# A nanobody against a helical surface of Phytophthora regulator of microtubule dynamics protein 1

The binder covered a helical surface of regulator of microtubule dynamics protein 1 from Phytophthora, where aromatic and aliphatic side chains lie among polar ones. The target sequence may represent a single domain of the protein.

Target sequence: MVSAEALQVDELNNDITFDRRELLNKLKEMHAAHPEDIGVIWRLTRACYDVSNLKATSDNEKKNLIYDAHDIIKKALDLTQDNAEVHNW

Starting nanobody (VHH): QVQLQESGGGLVQAGGSLRLSCAASGSISSFDAMGWYRQAPGKEREFVAGILQQGFPNYADSVKGRFTISRDNAKNTVYLQMNSLKPEDTAVYYCAVATFRQFLFMRRPGAEVAYWGQGTQVTVSS

Here is the predicted structure of the unmutated complex.
Amino acid sequence: MVSAEALQVDELNNDITFDRRELLNKLKEMHAAHPEDIGVIWRLTRACYDVSNLKATSDNEKKNLIYDAHDIIKKALDLTQDNAEVHNW
Amino acid sequence: QVQLQESGGGLVQAGGSLRLSCAASGSISSFDAMGWYRQAPGKEREFVAGILQQGFPNYADSVKGRFTISRDNAKNTVYLQMNSLKPEDTAVYYCAVATFRQFLFMRRPGAEVAYWGQGTQVTVSS
């Protein structure tokens, strides 16, 4: 998923007027479809942090988003350490 | 362009401690990760530790439990607290900045980072 979908997501990310929660939801869907795609994982993590920093995000939601991002990153690090085949993506 | 300024290296006896610092300046807004690599004489440069802007330390197996990475985002500064030092930790330690993607691969041999510092010598005597 490194080409067309990644370019679309990056265009939306660069558009500061695009809703950060919509971007997060899009990346959650992409992650559900491609749970071991490193390109999706790091973009999803970035989206979690961006939403967690919004003024409208409650303290409880911020805590949950950070926890979720950390869990996702931990799994991604396991993939990049233990799987030589990850280089092919 | 990014500039990295390492400090804190030196000579210490085995079992001792050192704390390294590295301040980053310049065009750093696109680099979510900072970290440390090291290179001993006659060896390849190897990953030591990395950390994202939001936290999340990542360590090489050889230093886990002995070294602690942290950062001060307001100062764009990363720290490496090195405890229980061994002679095999003797190396030049290099500060690095990296993207989010590069962070996920920092532990792999030959991993890319965006910029390197000039390095600081750490010498651990037996």

Residues are numbered sequentially along each chain, without an antibody numbering scheme. All structures and outcomes described here were computed, and none was measured.

At the start, the binder's CDR2 loop lay against target Y49, H70, I73 and L77. Its CDR3 loop extended from target W42 and R46 to T80, Q81 and H87. Each trial was compared with the best design so far, initially this one.

## L52F+L104R

L52F+L104R was predicted to impair binding. Binder L52, in CDR2, had only grazed target Y49 and I73, whereas L104, in CDR3, had rested on A76 and L77 and made a backbone hydrogen bond to T80. The variant could not be placed reliably. Arginine may suit that nonpolar patch poorly, but the mutations were not separated.

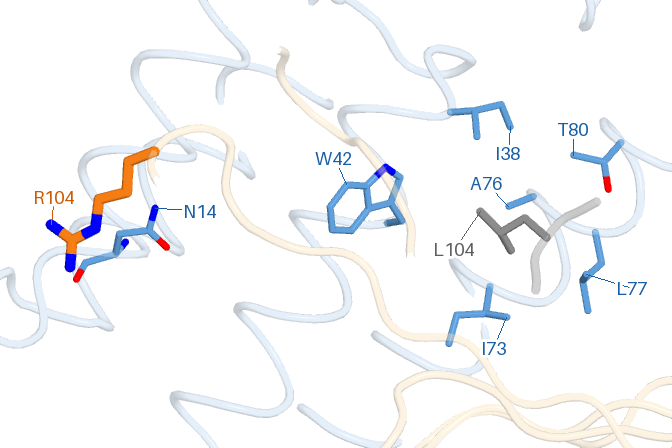
L104R laid onto the earlier pose near target W42, A76, L77 and T80, with the old side chain gray, the new one orange and target residues blue. In every panel, a dashed line is a polar contact in that particular model; the text counts only contacts that most of the models share.

## R108Q

R108Q was predicted to be neutral and was not kept. Binder R108, in CDR3, had lain against target T80 and H87, hydrogen-bonding to H87 and the backbones of T80 and N83. Glutamine kept only the bond to T80, and binder N58 lost contact with target L77. The arginine's wider network therefore appeared dispensable.

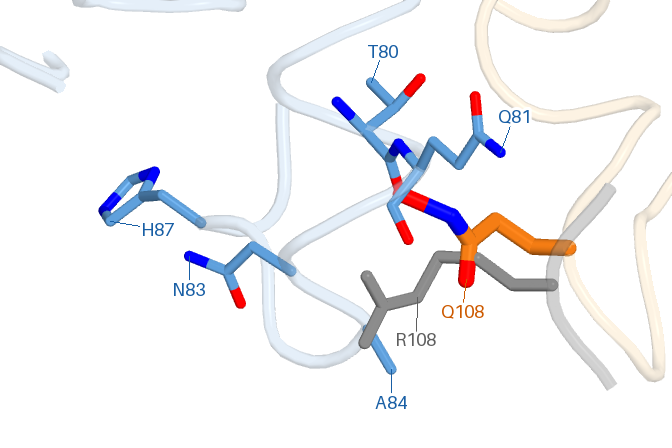
R108Q beside target T80, N83 and H87.

## L52K

L52K was predicted to destabilize the complex severely. The leucine's light contact with target Y49 and I73 gave way to a model with no dependable binding geometry. A charged amine may be costly to shelter beside these largely nonpolar residues.

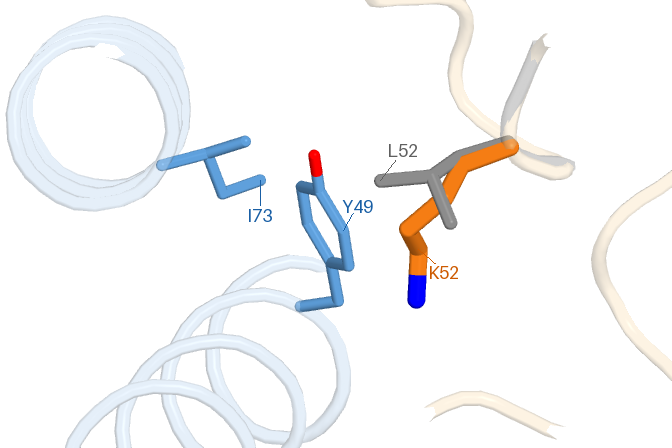
L52K laid onto the earlier pose beside target Y49 and I73.

## L104I+R108Y

L104I+R108Y ranked worse, and its placement was uncertain. Isoleucine branches closer to the backbone than leucine, which could disturb the fit against target A76 and L77. Tyrosine could hardly reproduce arginine's hydrogen bonds around T80. Either mutation might have been responsible.

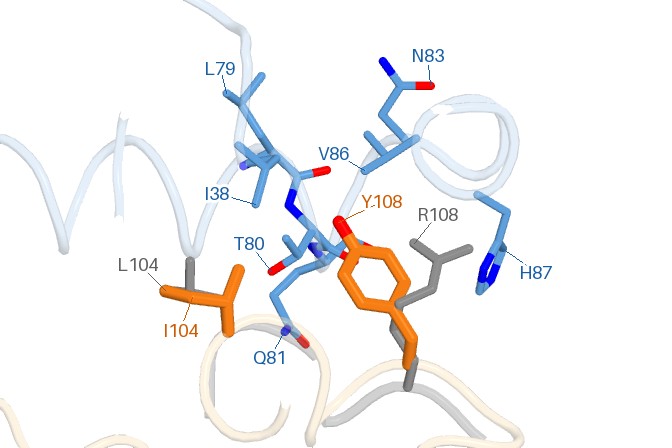
R108Y and L104I laid onto the earlier pose near target I38, T80, N83 and H87.

## L52R

L52R ranked far worse, again without a credible arrangement of the chains. With lysine and arginine each failing alone, binder position 52 seemed intolerant of long, positively charged side chains, despite the leucine's marginal contact with target Y49 and I73.

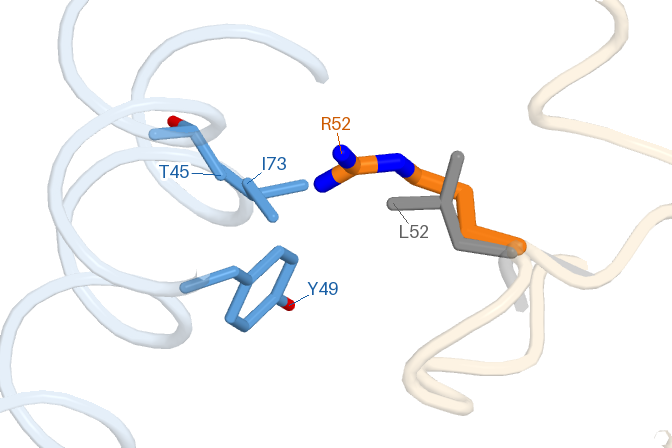
L52R laid onto the earlier pose near target T45, Y49 and I73.

## N58R+R101P

N58R+R101P was predicted to be deleterious. Binder N58, in CDR2, had touched target L77, and R101, in CDR3, had lain against W42. No trustworthy complex emerged. Proline may have constrained the loop while removing a long side chain from the tryptophan, although the bulkier residue at 58 could also have contributed.

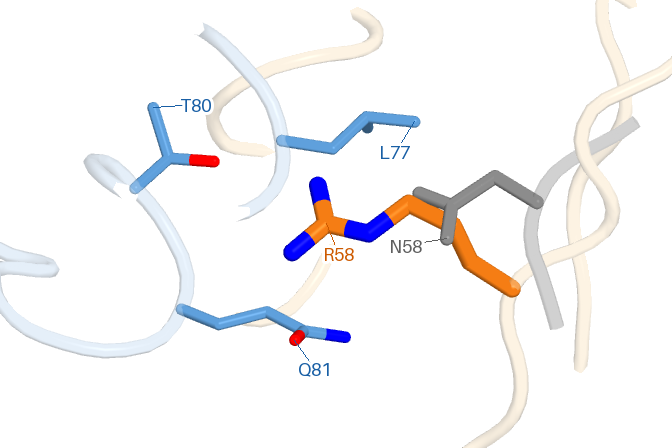
N58R near target L77, T80 and Q81.

## R101K+F105D

For R101K+F105D, the prediction was greatly impaired binding, with no well-defined interface. Lysine preserved the charge beside target W42, but aspartate replaced a CDR3 ring that had covered I38 and T80. A carboxylate against isoleucine is the likelier cause, though it was not tested alone.

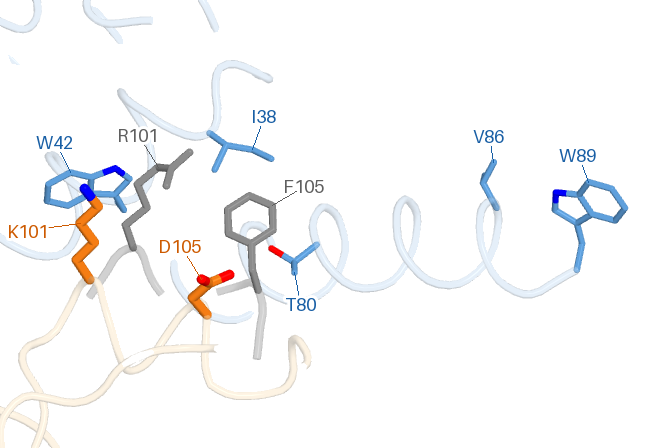
F105D and R101K near target I38, W42 and T80.

## F56W+R108K

F56W+R108K was predicted to destabilize the complex strongly, leaving its geometry unresolved. Binder F56, in CDR2, had sat against target H70 and I73, where tryptophan may be too large. Since glutamine was tolerated at 108, suspicion fell mainly on the tryptophan, without clearing the lysine.

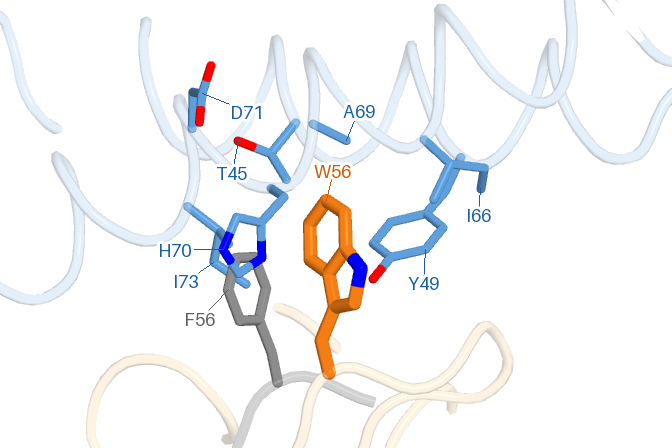
F56W near target Y49, H70 and I73.

## F103P

F103P ranked far worse and could not be positioned with confidence. Binder F103, in CDR3, had merely brushed target I73 and L77, so its contacts do not explain the loss. Proline may have distorted the loop next to L104.

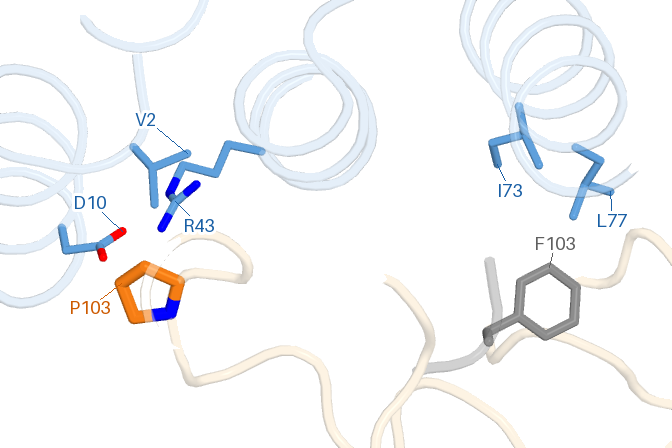
F103P laid onto the earlier pose, with target I73 and L77 among the residues drawn.

## F56R+F100L

F56R+F100L was predicted to improve binding and became the best design so far. Binder R56 retained the contact with target H70 but lost I73. In CDR3, F100 had met target W42, R46 and Y49, whereas L100 settled against T45 and R46. Binder D61 also gained a hydrogen bond to target Q81. The smaller leucine may fit this helix better, but neither mutation can be credited from this pair.

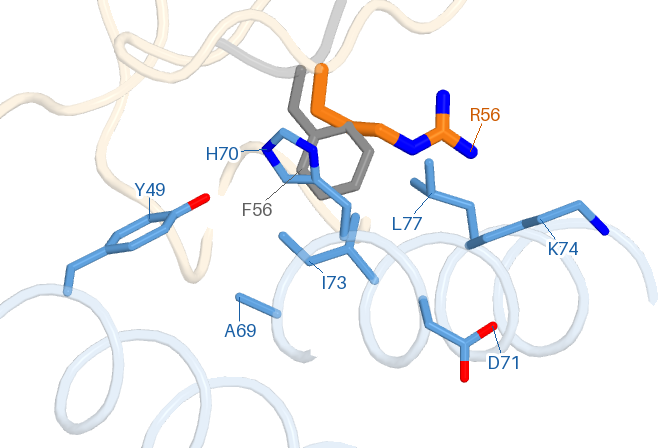
F56R near target H70, I73 and K74.

## Q54D+R56W

Q54D+R56W was predicted to be strongly deleterious, and no reliable complex was obtained. Binder Q54, in CDR2, had contacted target Y49 and I66 and made a backbone hydrogen bond to H70, against which R56 also rested. Tryptophan at 56 had now appeared in two failed pairs, suggesting crowding, while the aspartate's own effect remained unknown.

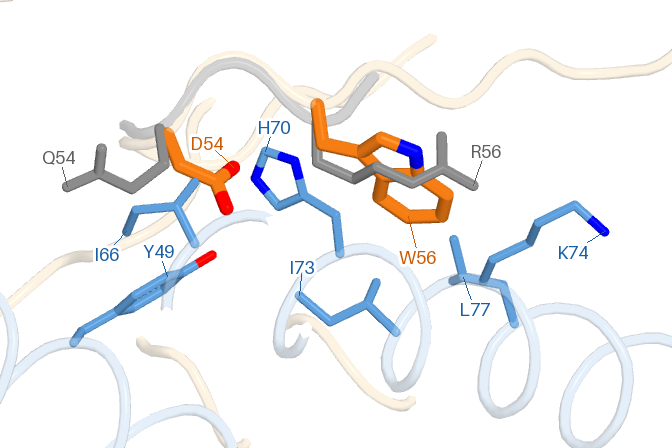
R56W and Q54D laid onto the earlier pose near target Y49, I66 and H70.

## L100Q+R108L

L100Q+R108L ranked much worse and lacked a convincing placement. Glutamine put a polar amide where leucine had met target T45 and R46. Leucine at 108 could not make the side-chain hydrogen bonds available to arginine, which by then contacted T80 and A84 and bonded to the A84 backbone. Either loss could have mattered.

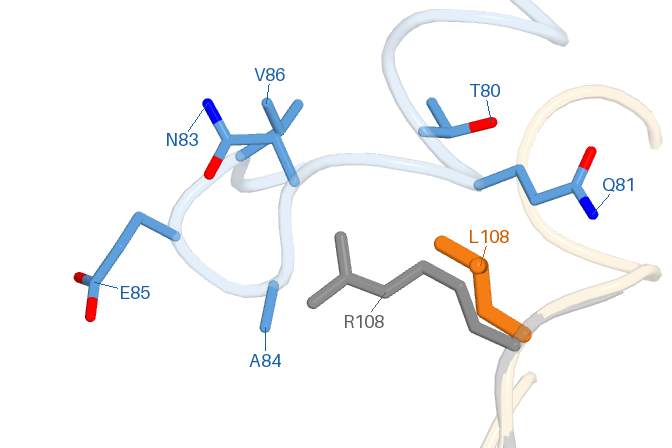
R108L laid onto the earlier pose near target T80, N83 and A84.

## R56F+F105Y

R56F+F105Y was predicted to stabilize the complex and was carried forward. The restored F56 spread across target H70, I73, K74 and L77, where arginine had reached only H70. Y105 covered I38 and T80 as phenylalanine had. The gain came despite binder D61, F103 and R108 losing their respective contacts with target Q81, L77 and T80. Broader packing at 56 is a plausible reason, although the tyrosine may have contributed.

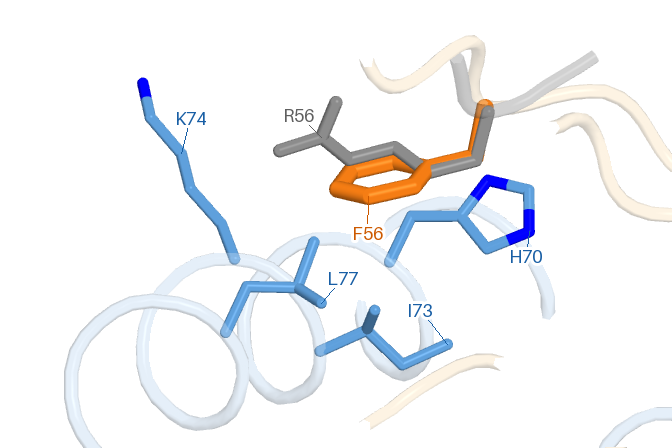
R56F beside target H70, I73, K74 and L77.

## F103I

F103I was predicted to impair binding severely, with no secure placement on the target. Binder F103 still only skimmed target I73 and L77, so contacts again offered little explanation. The failure of both proline and isoleucine suggests that the phenylalanine supports the shape of CDR3.

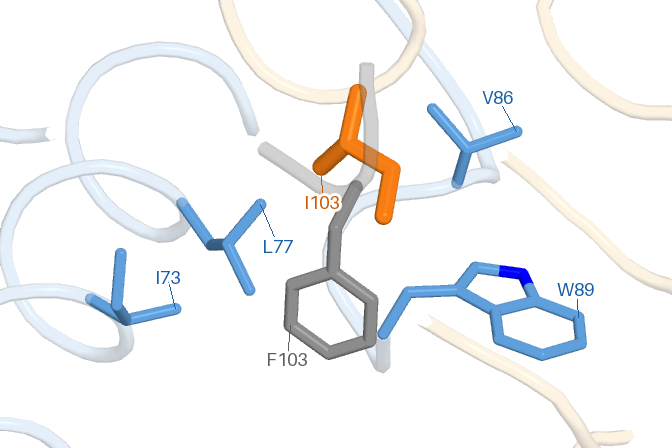
F103I with target I73, L77, V86 and W89.

## Q54D

Q54D alone was predicted to be beneficial and was retained. Binder Q54 had rested against target Y49 and I66, whereas D54 stayed against Y49 and hydrogen-bonded to both Y49 and H70. Binder R108 shifted from target A84 back to T80, and F56 lost L77. A short carboxylate seems well suited to accepting bonds from tyrosine and histidine. This result further implicated tryptophan in the failure of Q54D+R56W, although the background differed.

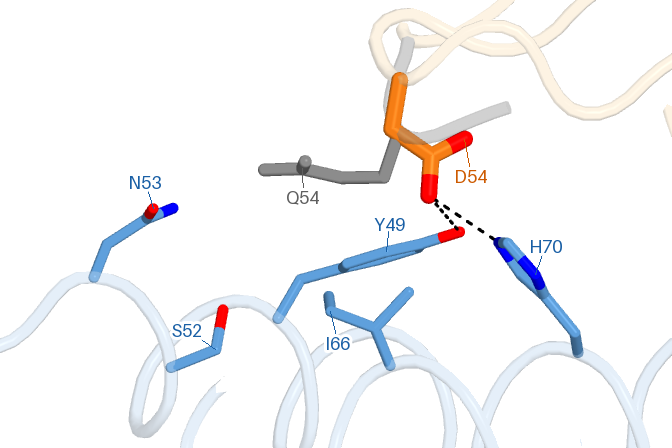
Q54D beside target Y49, I66 and H70.

## R107G

R107G ranked far worse. Binder R107, in CDR3, had both lain against target Q81 and hydrogen-bonded to it, while glycine scarcely reached it. Losing these interactions probably explains the result, perhaps together with added loop flexibility.

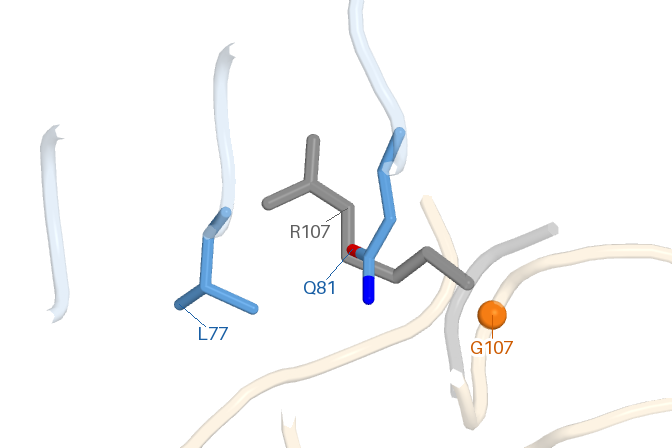
R107G near target L77 and Q81.

## The resulting design

The best design overall carried Q54D+F100L+F105Y, with position 56 returned to phenylalanine. It ranked far better than the start, and its interface was predicted with confidence.

Final sequence: QVQLQESGGGLVQAGGSLRLSCAASGSISSFDAMGWYRQAPGKEREFVAGILQDGFPNYADSVKGRFTISRDNAKNTVYLQMNSLKPEDTAVYYCAVATLRQFLYMRRPGAEVAYWGQGTQVTVSS

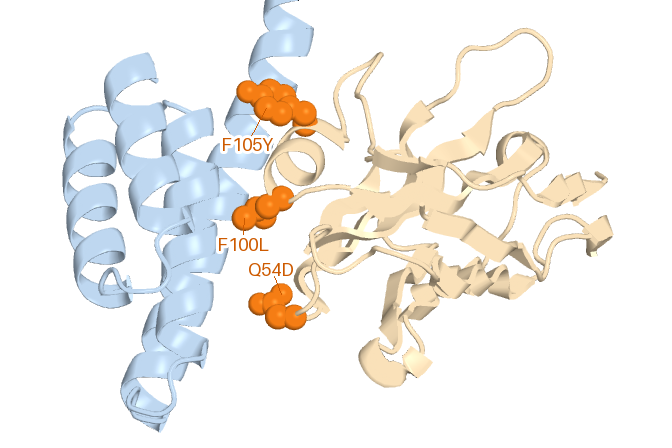
The final complex, with the target pale blue, the binder pale orange and side chains that differ from the start as orange spheres.

## What this target wants from a binder

In CDR2, the predictions favored a short hydrogen-bond acceptor, D54, at target Y49 and H70, and a phenyl ring, F56, over H70, I73 and K74, with N58 against L77. In CDR3, they favored aliphatic L100 against target W42, T45 and R46, and aromatic Y105 over I38 and T80, though both arrived in pairs. Binder R101 and L104 also covered W42, with L104 reaching A76 and bonding through its backbone to T80. The long, polar R107 was needed at target Q81, whereas position 108 tolerated glutamine.

The predictions argued against lysine or arginine at binder position 52, proline or isoleucine at 103, and glycine at 107. Tryptophan at 56 and charged residues at 104 or 105 were disfavored less certainly, having been tried only in pairs. L52 and F103 appeared worth preserving even though they made little contact with the target.